# Side-chain requirements of a nanobody interface with an HPF/RaiA protein

## The target and its site

The target was a ribosome-associated protein of the HPF/RaiA family, from Pseudomonadota.

Target sequence: MDTRRVEIQFRHLPPSDAIKEAVRRFFNKLNGLPCSVERCSVRLASERAEPLCGGPYFVHVEVELQGQELAIDQASDVDVYVALLNALRDMHEMVRAAGSKRRCAA

Starting binder, a 118-residue nanobody: QVQLVESGGGLVQPGGSLRLSCVASGFISDRHVYNWFRQAPGKEREFVAGVLVSTDSTYYADSVKGRFTVSRDDAKNTVYLQMNSLKPEDTGVYYCKRFEVADFDSLWGQGTQVTVSS

In silico complex, binder last:
């Protein structure tokens, strides 16, 4: 059920259960806000064929909030997880700000 | 439809400078990443430098930090690579790549040759 509302895709990075879990925990945290978050999509990419040789790494987070799409892009020279955590933190604040303007159903 | 055209390559002596241009036939969007790659003969294409447009953050390979600078002119739909203190090891074909992380869309230019030789 919840996994149908969360999409996670990797480009030139091995899939990571730790990253998938972090994204799902983030989505559950968003559902604790007084806002109706309908979908979350996260895309993670490396620009190198050998991602363990360093960055840059890129992350795109997109959230559907009451028919409105919100999006954040982040990057890191050092660690895809840093780019992910920064993007998720920024998205959480963006959802909170959009919800405080009102009409969040929860 | 959208094309990337690199220019500004050439022959330069060690210690010299060049500025590469990457002109997009469309417009530069906040969702774009513009990266420069290079390829020397017999070697794999390697990342050099890039910019994430939405944050205006730039990223550099260790081998070029302090010598190369990425910049852009949105009015001209152009991304630049300023290359200073050039070394023979910088020789290769330089490619501009537009990348959109949201859908993993990639677009490559045709490349411009840079040769650093005495």
């Amino acid at each position: 059920m919840d996994t149908r509302r969360v999409e996670i895709q990797f480009r030139h990075l091995p899939p990571s259960d730790a990253i998938k879990e972090a994204v799902r925990r983030f989505f559950n945290k968003l559902n604790g806000l007084p806002c109706s978050v309908e979908r979350c999509s996260v895309r993670l990419a490396s620009e190198r064929a050998e991602p363990l040789c360093g960055g840059p790494y890129f992350v795109h987070v997109e959230v559907e909030l009451q028919g409105q799409e919100l999006a954040i892009d982040q990057a890191s020279d050092v660690d895809v997880y840093v780019a992910l955590l920064n993007a998720l933190r920024d998205m959480h604040e963006m959802v909170r700000a959009a919800g405080s303007k009102r009409r969040c159903a929860a | 439809q959208v094309q990337l055209v690199e220019s500004g390559g050439g022959l330069v002596q060690p210690g010299g400078s060049l500025r590469l241009s990457c002109v997009a036939s469309g417009f530069i969007s906040d969702r774009h990443v513009y990266n420069w790659f290079r390829q020397a003969p017999g070697k794999e294409r390697e990342f050099v430098a890039g910019v994430l447009v939405s944050t205006d953050s730039t990223y550099y390979a260790d081998s070029v930090k302090g010598r190369f600078t990425v910049s852009r002119d949105d009015a001209k739909n152009t991304v630049y690579l300023q290359m200073n203190s050039l070394k023979p090891e910088d020789t290769g074909v330089y490619y501009c790549k537009r990348f959109e992380v949201a859908d993993f869309d990639s677009l490559w230019g045709q490349g411009t040759q840079v040769t650093v030789s005495s």

The site lay mainly on β-strands, at target residues 9–11, 43–45, 58–60 and 73–76, and extended to loop residues including Glu47, Pro56 and Asp77. Numbering ran sequentially along each chain, not by an antibody scheme. All structures and outcomes were computed, not measured. Each design introduced mutations into the best binder available at that point, termed the template.

## Contacts with the target's strands and loops

The first design combined Ala102Gly and Phe104Leu in CDR3. Benchmarked against the template, it ranked far lower for predicted binding. Ala102 had rested on target His60 and formed a backbone hydrogen bond to Arg43. Phe104 had covered target Gln9, Phe10, Arg11, Arg43 and Leu44, with a backbone hydrogen bond to Arg11. The variant could not be placed reliably. A more flexible backbone, the loss of the ring, or both may have been responsible.

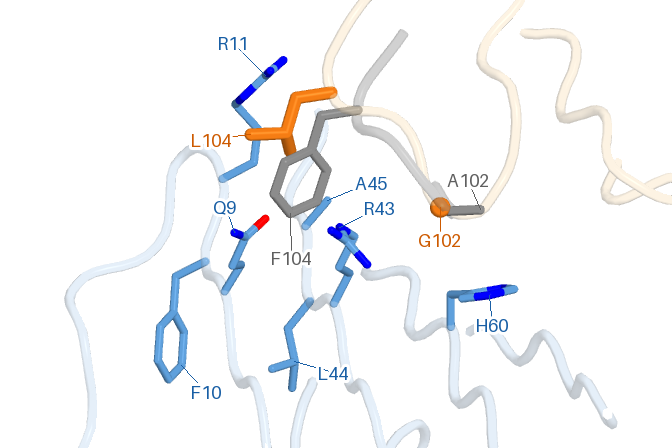
Ala102Gly and Phe104Leu overlaid on the template's pose near target Arg11, Arg43 and His60, with old side chains gray, new ones orange and target residues blue. Dashes in these pictures mark polar contacts in a single prediction; some don't hold up in repeat predictions, and the text doesn't count them.

Given Arg31Ser in CDR1 and Ala102Gln, the binder was expected to bind much worse. Arg31 had only grazed target His60 and Ala71, while Ala102 had sat against His60. No dependable binding mode emerged. Glutamine may have crowded the space that alanine occupied, but its effect could not be separated from the loss of arginine.

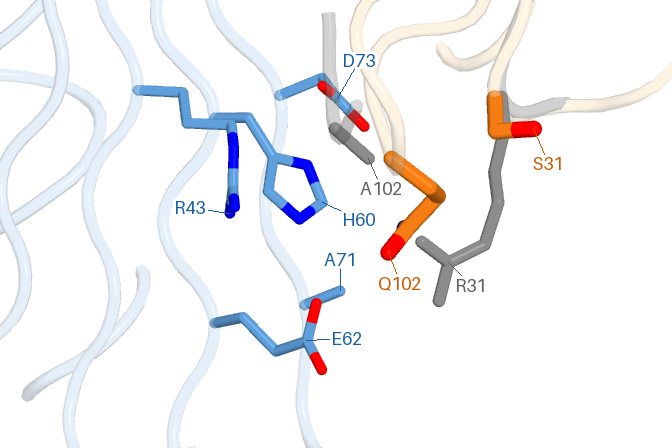
Arg31Ser and Ala102Gln overlaid on the template's pose near target Arg43, His60 and Ala71.

Following Tyr59Phe in CDR2, predicted binding was enhanced. The ring kept its contacts with target Pro56, Ala75 and Asp77 and added Ser76. In the binder's framework, Phe47 gained contact with target Arg48, while binder Asn35 lost its hydrogen bond to target Glu47 and binder Phe37 no longer lay against that residue. Removing the hydroxyl plausibly let the ring settle closer without burying a polar group. This design became the template.

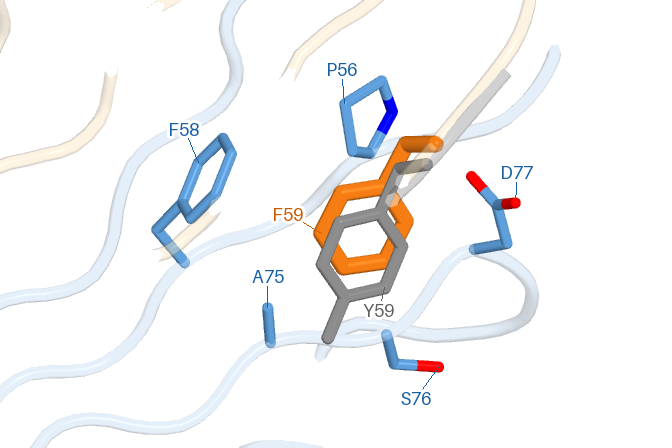
Tyr59Phe beside target Pro56, Ala75, Ser76 and Asp77.

The variant carrying Phe59Met and Phe104Leu ranked far below this template in predicted binding. Phe59 had covered target Pro56 and residues 75–77, and Phe104 had spanned target residues 9–11 and 43–45. The new complex was too uncertain to interpret. Both replacements remained hydrophobic, suggesting that ring shape or size mattered at one or both positions.

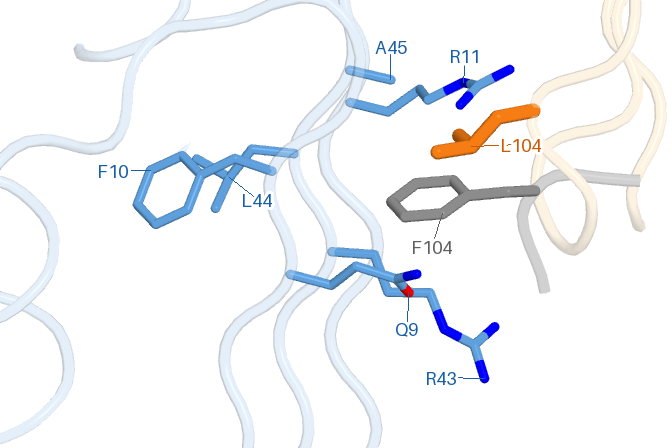
Phe104Leu beside target Gln9, Phe10, Arg11, Arg43, Leu44 and Ala45.

With Leu52Ser in CDR2 and Val101Pro in CDR3, the binder was predicted to bind far more weakly. Leu52 had lain along target Asp73, Gln74 and Ala75, and Val101 along target Phe58, Val59 and His60. No credible pose was found. Serine offers little nonpolar surface and proline constrains the backbone, so either could have disturbed the fit.

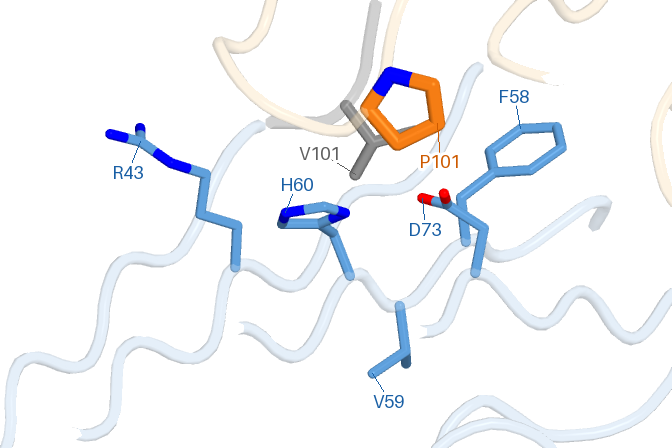
Val101Pro beside target Phe58, Val59 and His60.

After Phe59Leu alone, modelled binding was sharply reduced. The pose shifted: leucine retained target residues 75–77 but touched Phe58 in place of Pro56, and binder Phe47 lost target Arg48. Aromatic rings stack well against proline, and both tyrosine and phenylalanine had reached Pro56, so a ring here probably helped to orient the binder.

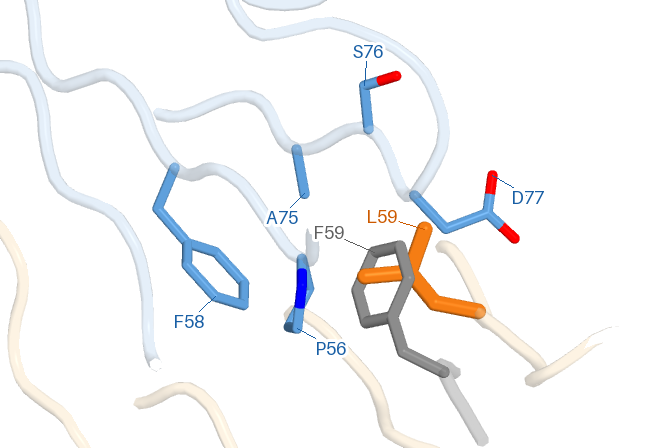
Phe59Leu among target Pro56, Phe58, Ala75, Ser76 and Asp77.

Compared with the template, the CDR3 pair Phe99Ile and Ala102Val ranked much lower for predicted binding. Phe99 had pressed against target Ala45 and Glu47, and Ala102 had bonded through its backbone to target Arg43. The variant's placement was unreliable. Branching close to the backbone may have suited either position poorly.

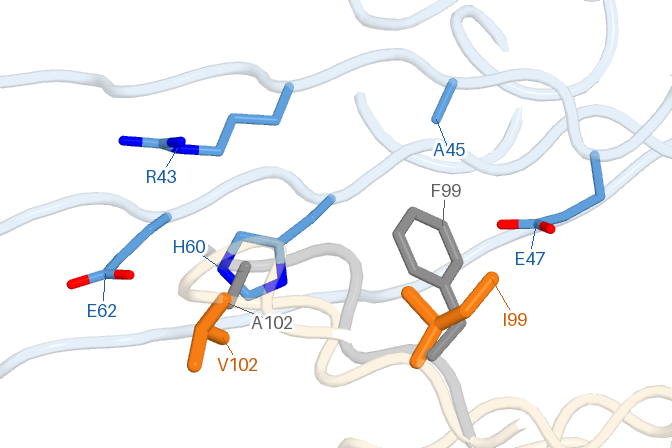
Phe99Ile and Ala102Val overlaid on the template's pose near target Arg43, Ala45, Glu47 and His60.

A binder given Leu52Thr and Phe104Asp was likewise expected to bind much worse. It had no well-defined pose to replace the contacts of Leu52 with target residues 73–75 and of Phe104 with residues 9–11 and 43–45. Both mutations exchanged nonpolar bulk for smaller, polar groups. Any attraction between aspartate and the target's arginines was apparently insufficient to compensate.

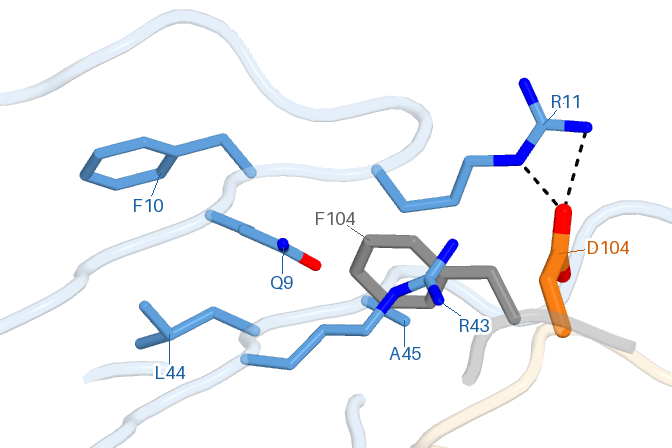
Phe104Asp beside target Phe10, Arg11, Arg43 and Leu44.

Following Leu52Phe, predicted binding fell steeply. Leucine had fitted against target Asp73, Gln74 and Ala75, whereas the variant could not be docked with confidence. Because hydrophobic character was preserved, the likelier explanation was that a larger, rigid ring did not fit the space.

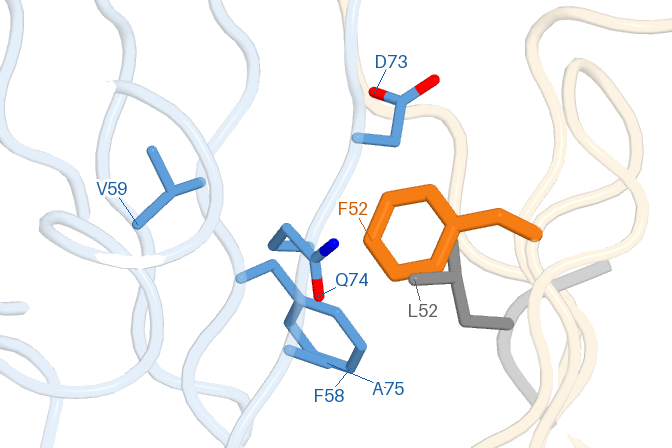
Leu52Phe beside target Asp73, Gln74 and Ala75.

## Facing the target's Glu47

Benchmarked against the template, Asn35Ser in CDR1 ranked about equally for predicted binding. Asparagine had made only marginal contact with target Glu47 and Phe58, while serine hydrogen-bonded to Glu47. Binder Phe37 and Phe47 also gained contact with that glutamate, and binder Phe59 with target Phe58. However, binder Phe99 lost target Glu47, and binder Val101 lost target Val59. The gains and losses appeared to cancel, and the mutation was not kept.

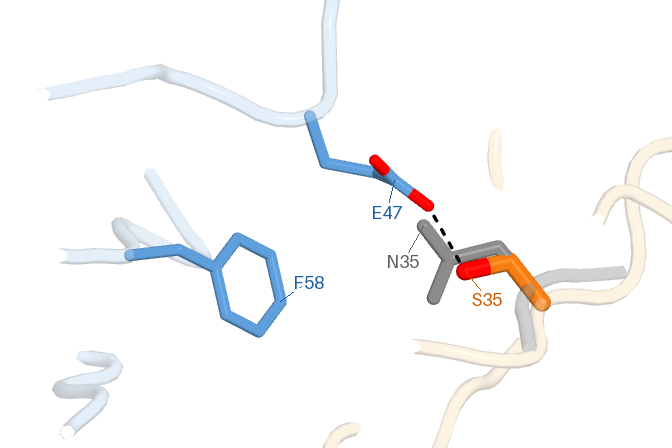
Asn35Ser beside target Glu47 and Phe58.

With Asn35Pro, the binder was expected to bind far less well, and no trustworthy complex was obtained. Asparagine's faint contacts with target Glu47 and Phe58 could hardly explain this. Proline lacks a backbone NH and may have distorted the nanobody strand that carries this position.

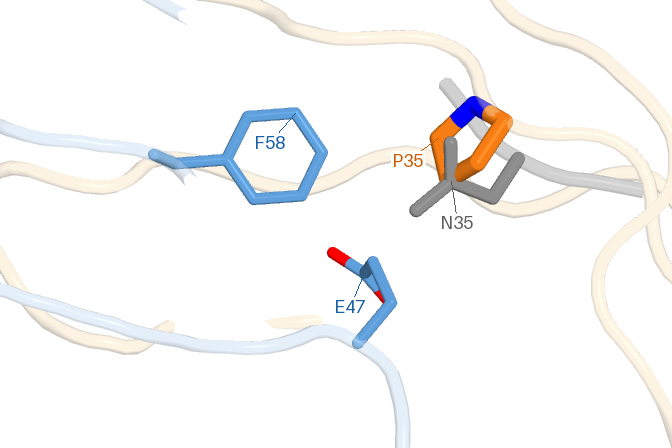
Asn35Pro beside target Glu47 and Phe58.

## The rim and centre of the site

Following Ser54Ala in CDR2 and Asp103Asn in CDR3, predicted binding improved. Before and after, binder position 54 only brushed target Asp73 and position 103 only brushed target Arg43. The contacts therefore did not explain the gain, and neither mutation could be credited alone. Both entered the template.

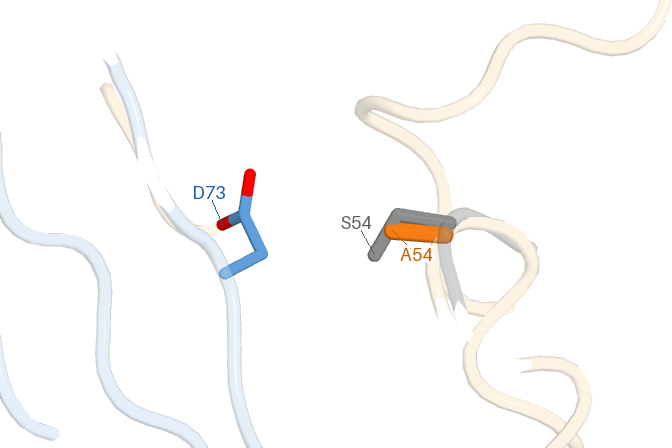
Ser54Ala beside target Asp73.

Against this new template, Phe99Met ranked lower for predicted binding. Methionine preserved the contacts with target Ala45 and Glu47 and added Phe58, but binder Val101 lost contact with target Arg43. A flexible chain may have supported CDR3 less firmly than the ring had, despite touching more of the target.

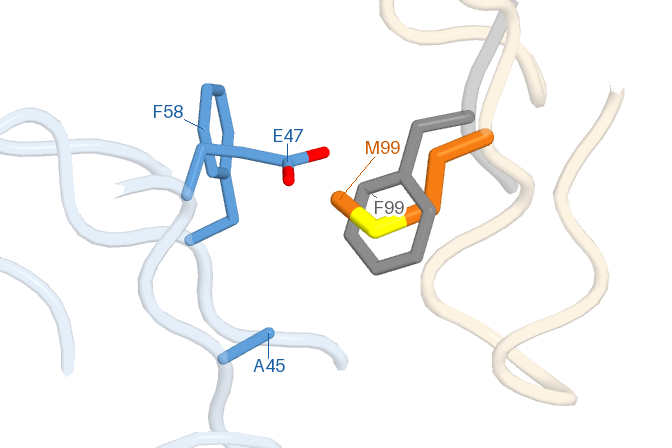
Phe99Met beside target Ala45, Glu47 and Phe58.

Given Arg31Thr, the binder was predicted to bind much worse. A glancing contact with target His60 gave way to an equally faint one with Asp73, and binder Val101 again lost target Arg43. These changes seemed too small for the effect. Arginine may have shaped CDR1 or offered a longer-range attraction to acidic target residues such as Asp73.

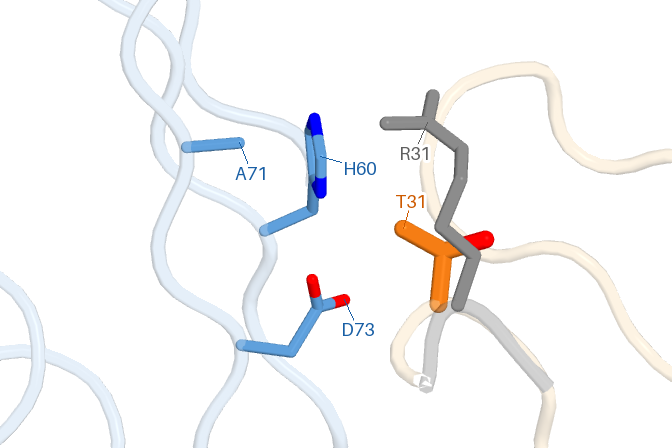
Arg31Thr near target His60, Ala71 and Asp73.

After Arg31Tyr, modelled binding was also greatly reduced, and the binder's position became uncertain. Arginine had scarcely reached target His60, so direct contact again offered little explanation. Since neither a small nor a large neutral residue could replace it, its charge or conformational role probably mattered more than its bulk.

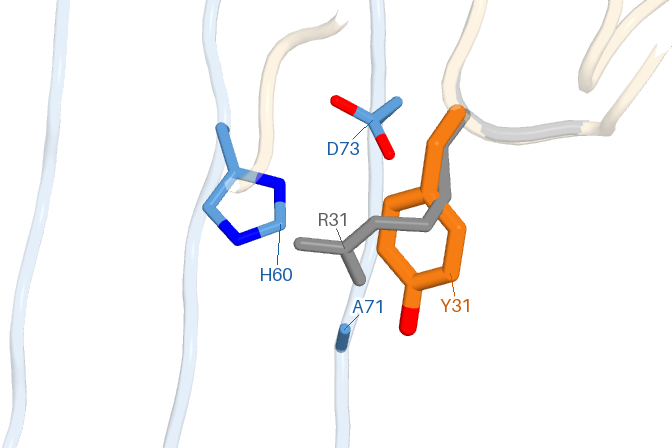
Arg31Tyr overlaid on the template's pose near target His60, Ala71 and Asp73.

The design pairing Val33Leu in CDR1 with Phe59Tyr ranked well below the template, a large predicted loss. Leucine touched target Phe58 as valine had, but tyrosine gave up target Ser76, and binder Phe104 lost target Leu44. Restoring the hydroxyl reversed an earlier gain and probably contributed, although the share due to leucine remained unknown.

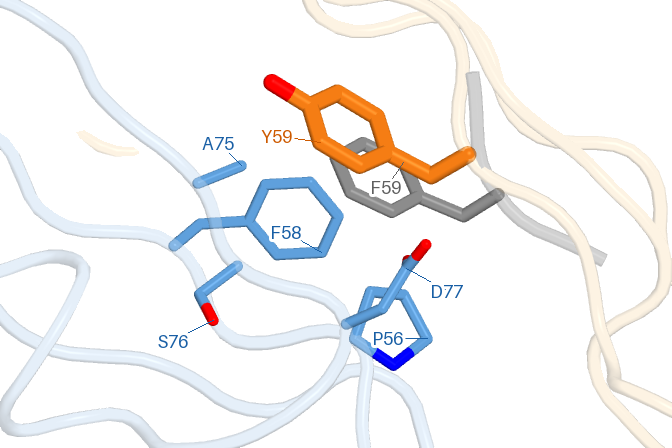
Phe59Tyr beside target Pro56, Ala75, Ser76 and Asp77.

With Val101Ile, the binder was expected to bind better. Isoleucine kept target Phe58, Val59 and His60 and exchanged contact with Arg43 for contact with Asp73. Its extra carbon plausibly filled space toward the neighbouring strand while preserving valine's β-branching. The mutation was retained.

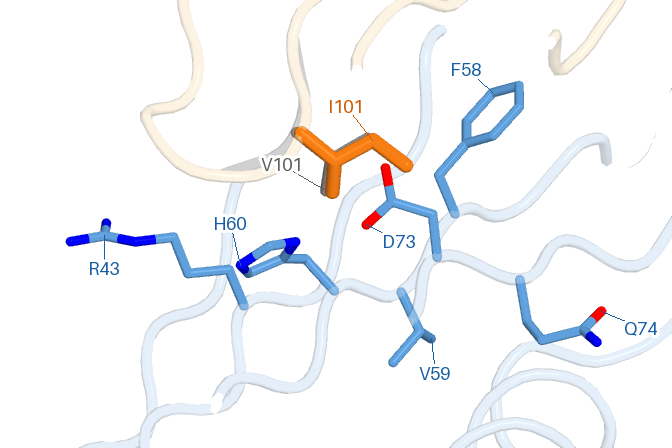
Val101Ile among target Arg43, Phe58, Val59, His60 and Asp73.

## What the target asks of a binder

The best design carried Ser54Ala, Tyr59Phe, Val101Ile and Asp103Asn. It ranked far above the starting nanobody for predicted binding, and its interface was modelled with confidence.

Final sequence: QVQLVESGGGLVQPGGSLRLSCVASGFISDRHVYNWFRQAPGKEREFVAGVLVATDSTFYADSVKGRFTVSRDDAKNTVYLQMNSLKPEDTGVYYCKRFEIANFDSLWGQGTQVTVSS

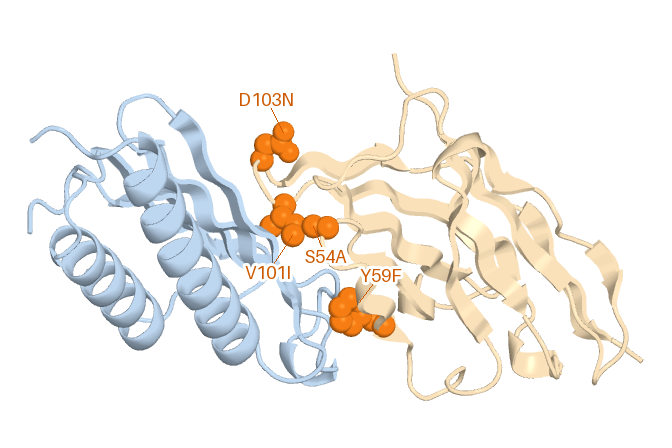
The final complex, with the target pale blue, the binder pale orange and side chains that differ from the start shown as orange spheres.

The predictions favored closely fitted nonpolar side chains across the target's strands. Binder position 59 preferred phenylalanine against target Pro56 and residues 75–77, and position 99 preferred phenylalanine to methionine against Ala45 and Glu47. Position 101 preferred isoleucine over target residues 58–60, and position 52 preferred leucine to phenylalanine along residues 73–75.

Binder Ala102 and Phe104 supplied backbone hydrogen bonds to target Arg43 and Arg11, respectively, with the ring covering residues 9–11 and 43–45. Every design altering either fared poorly, although always alongside another mutation. Binder Val33 lay on target Phe58. Binder Lys97 formed a salt bridge with target Glu47, and binder Phe47 lay on target Arg48 and Pro56, but neither was varied. At the rim, the predictions favored keeping binder Arg31 and adopting Ala54 and Asn103 together, while position 35 accepted asparagine or serine.

The modelled results argued against replacing the interface's aromatic rings with aliphatic chains, placing a ring at binder position 52, introducing proline at 35, or removing the arginine at 31 merely because it made little contact.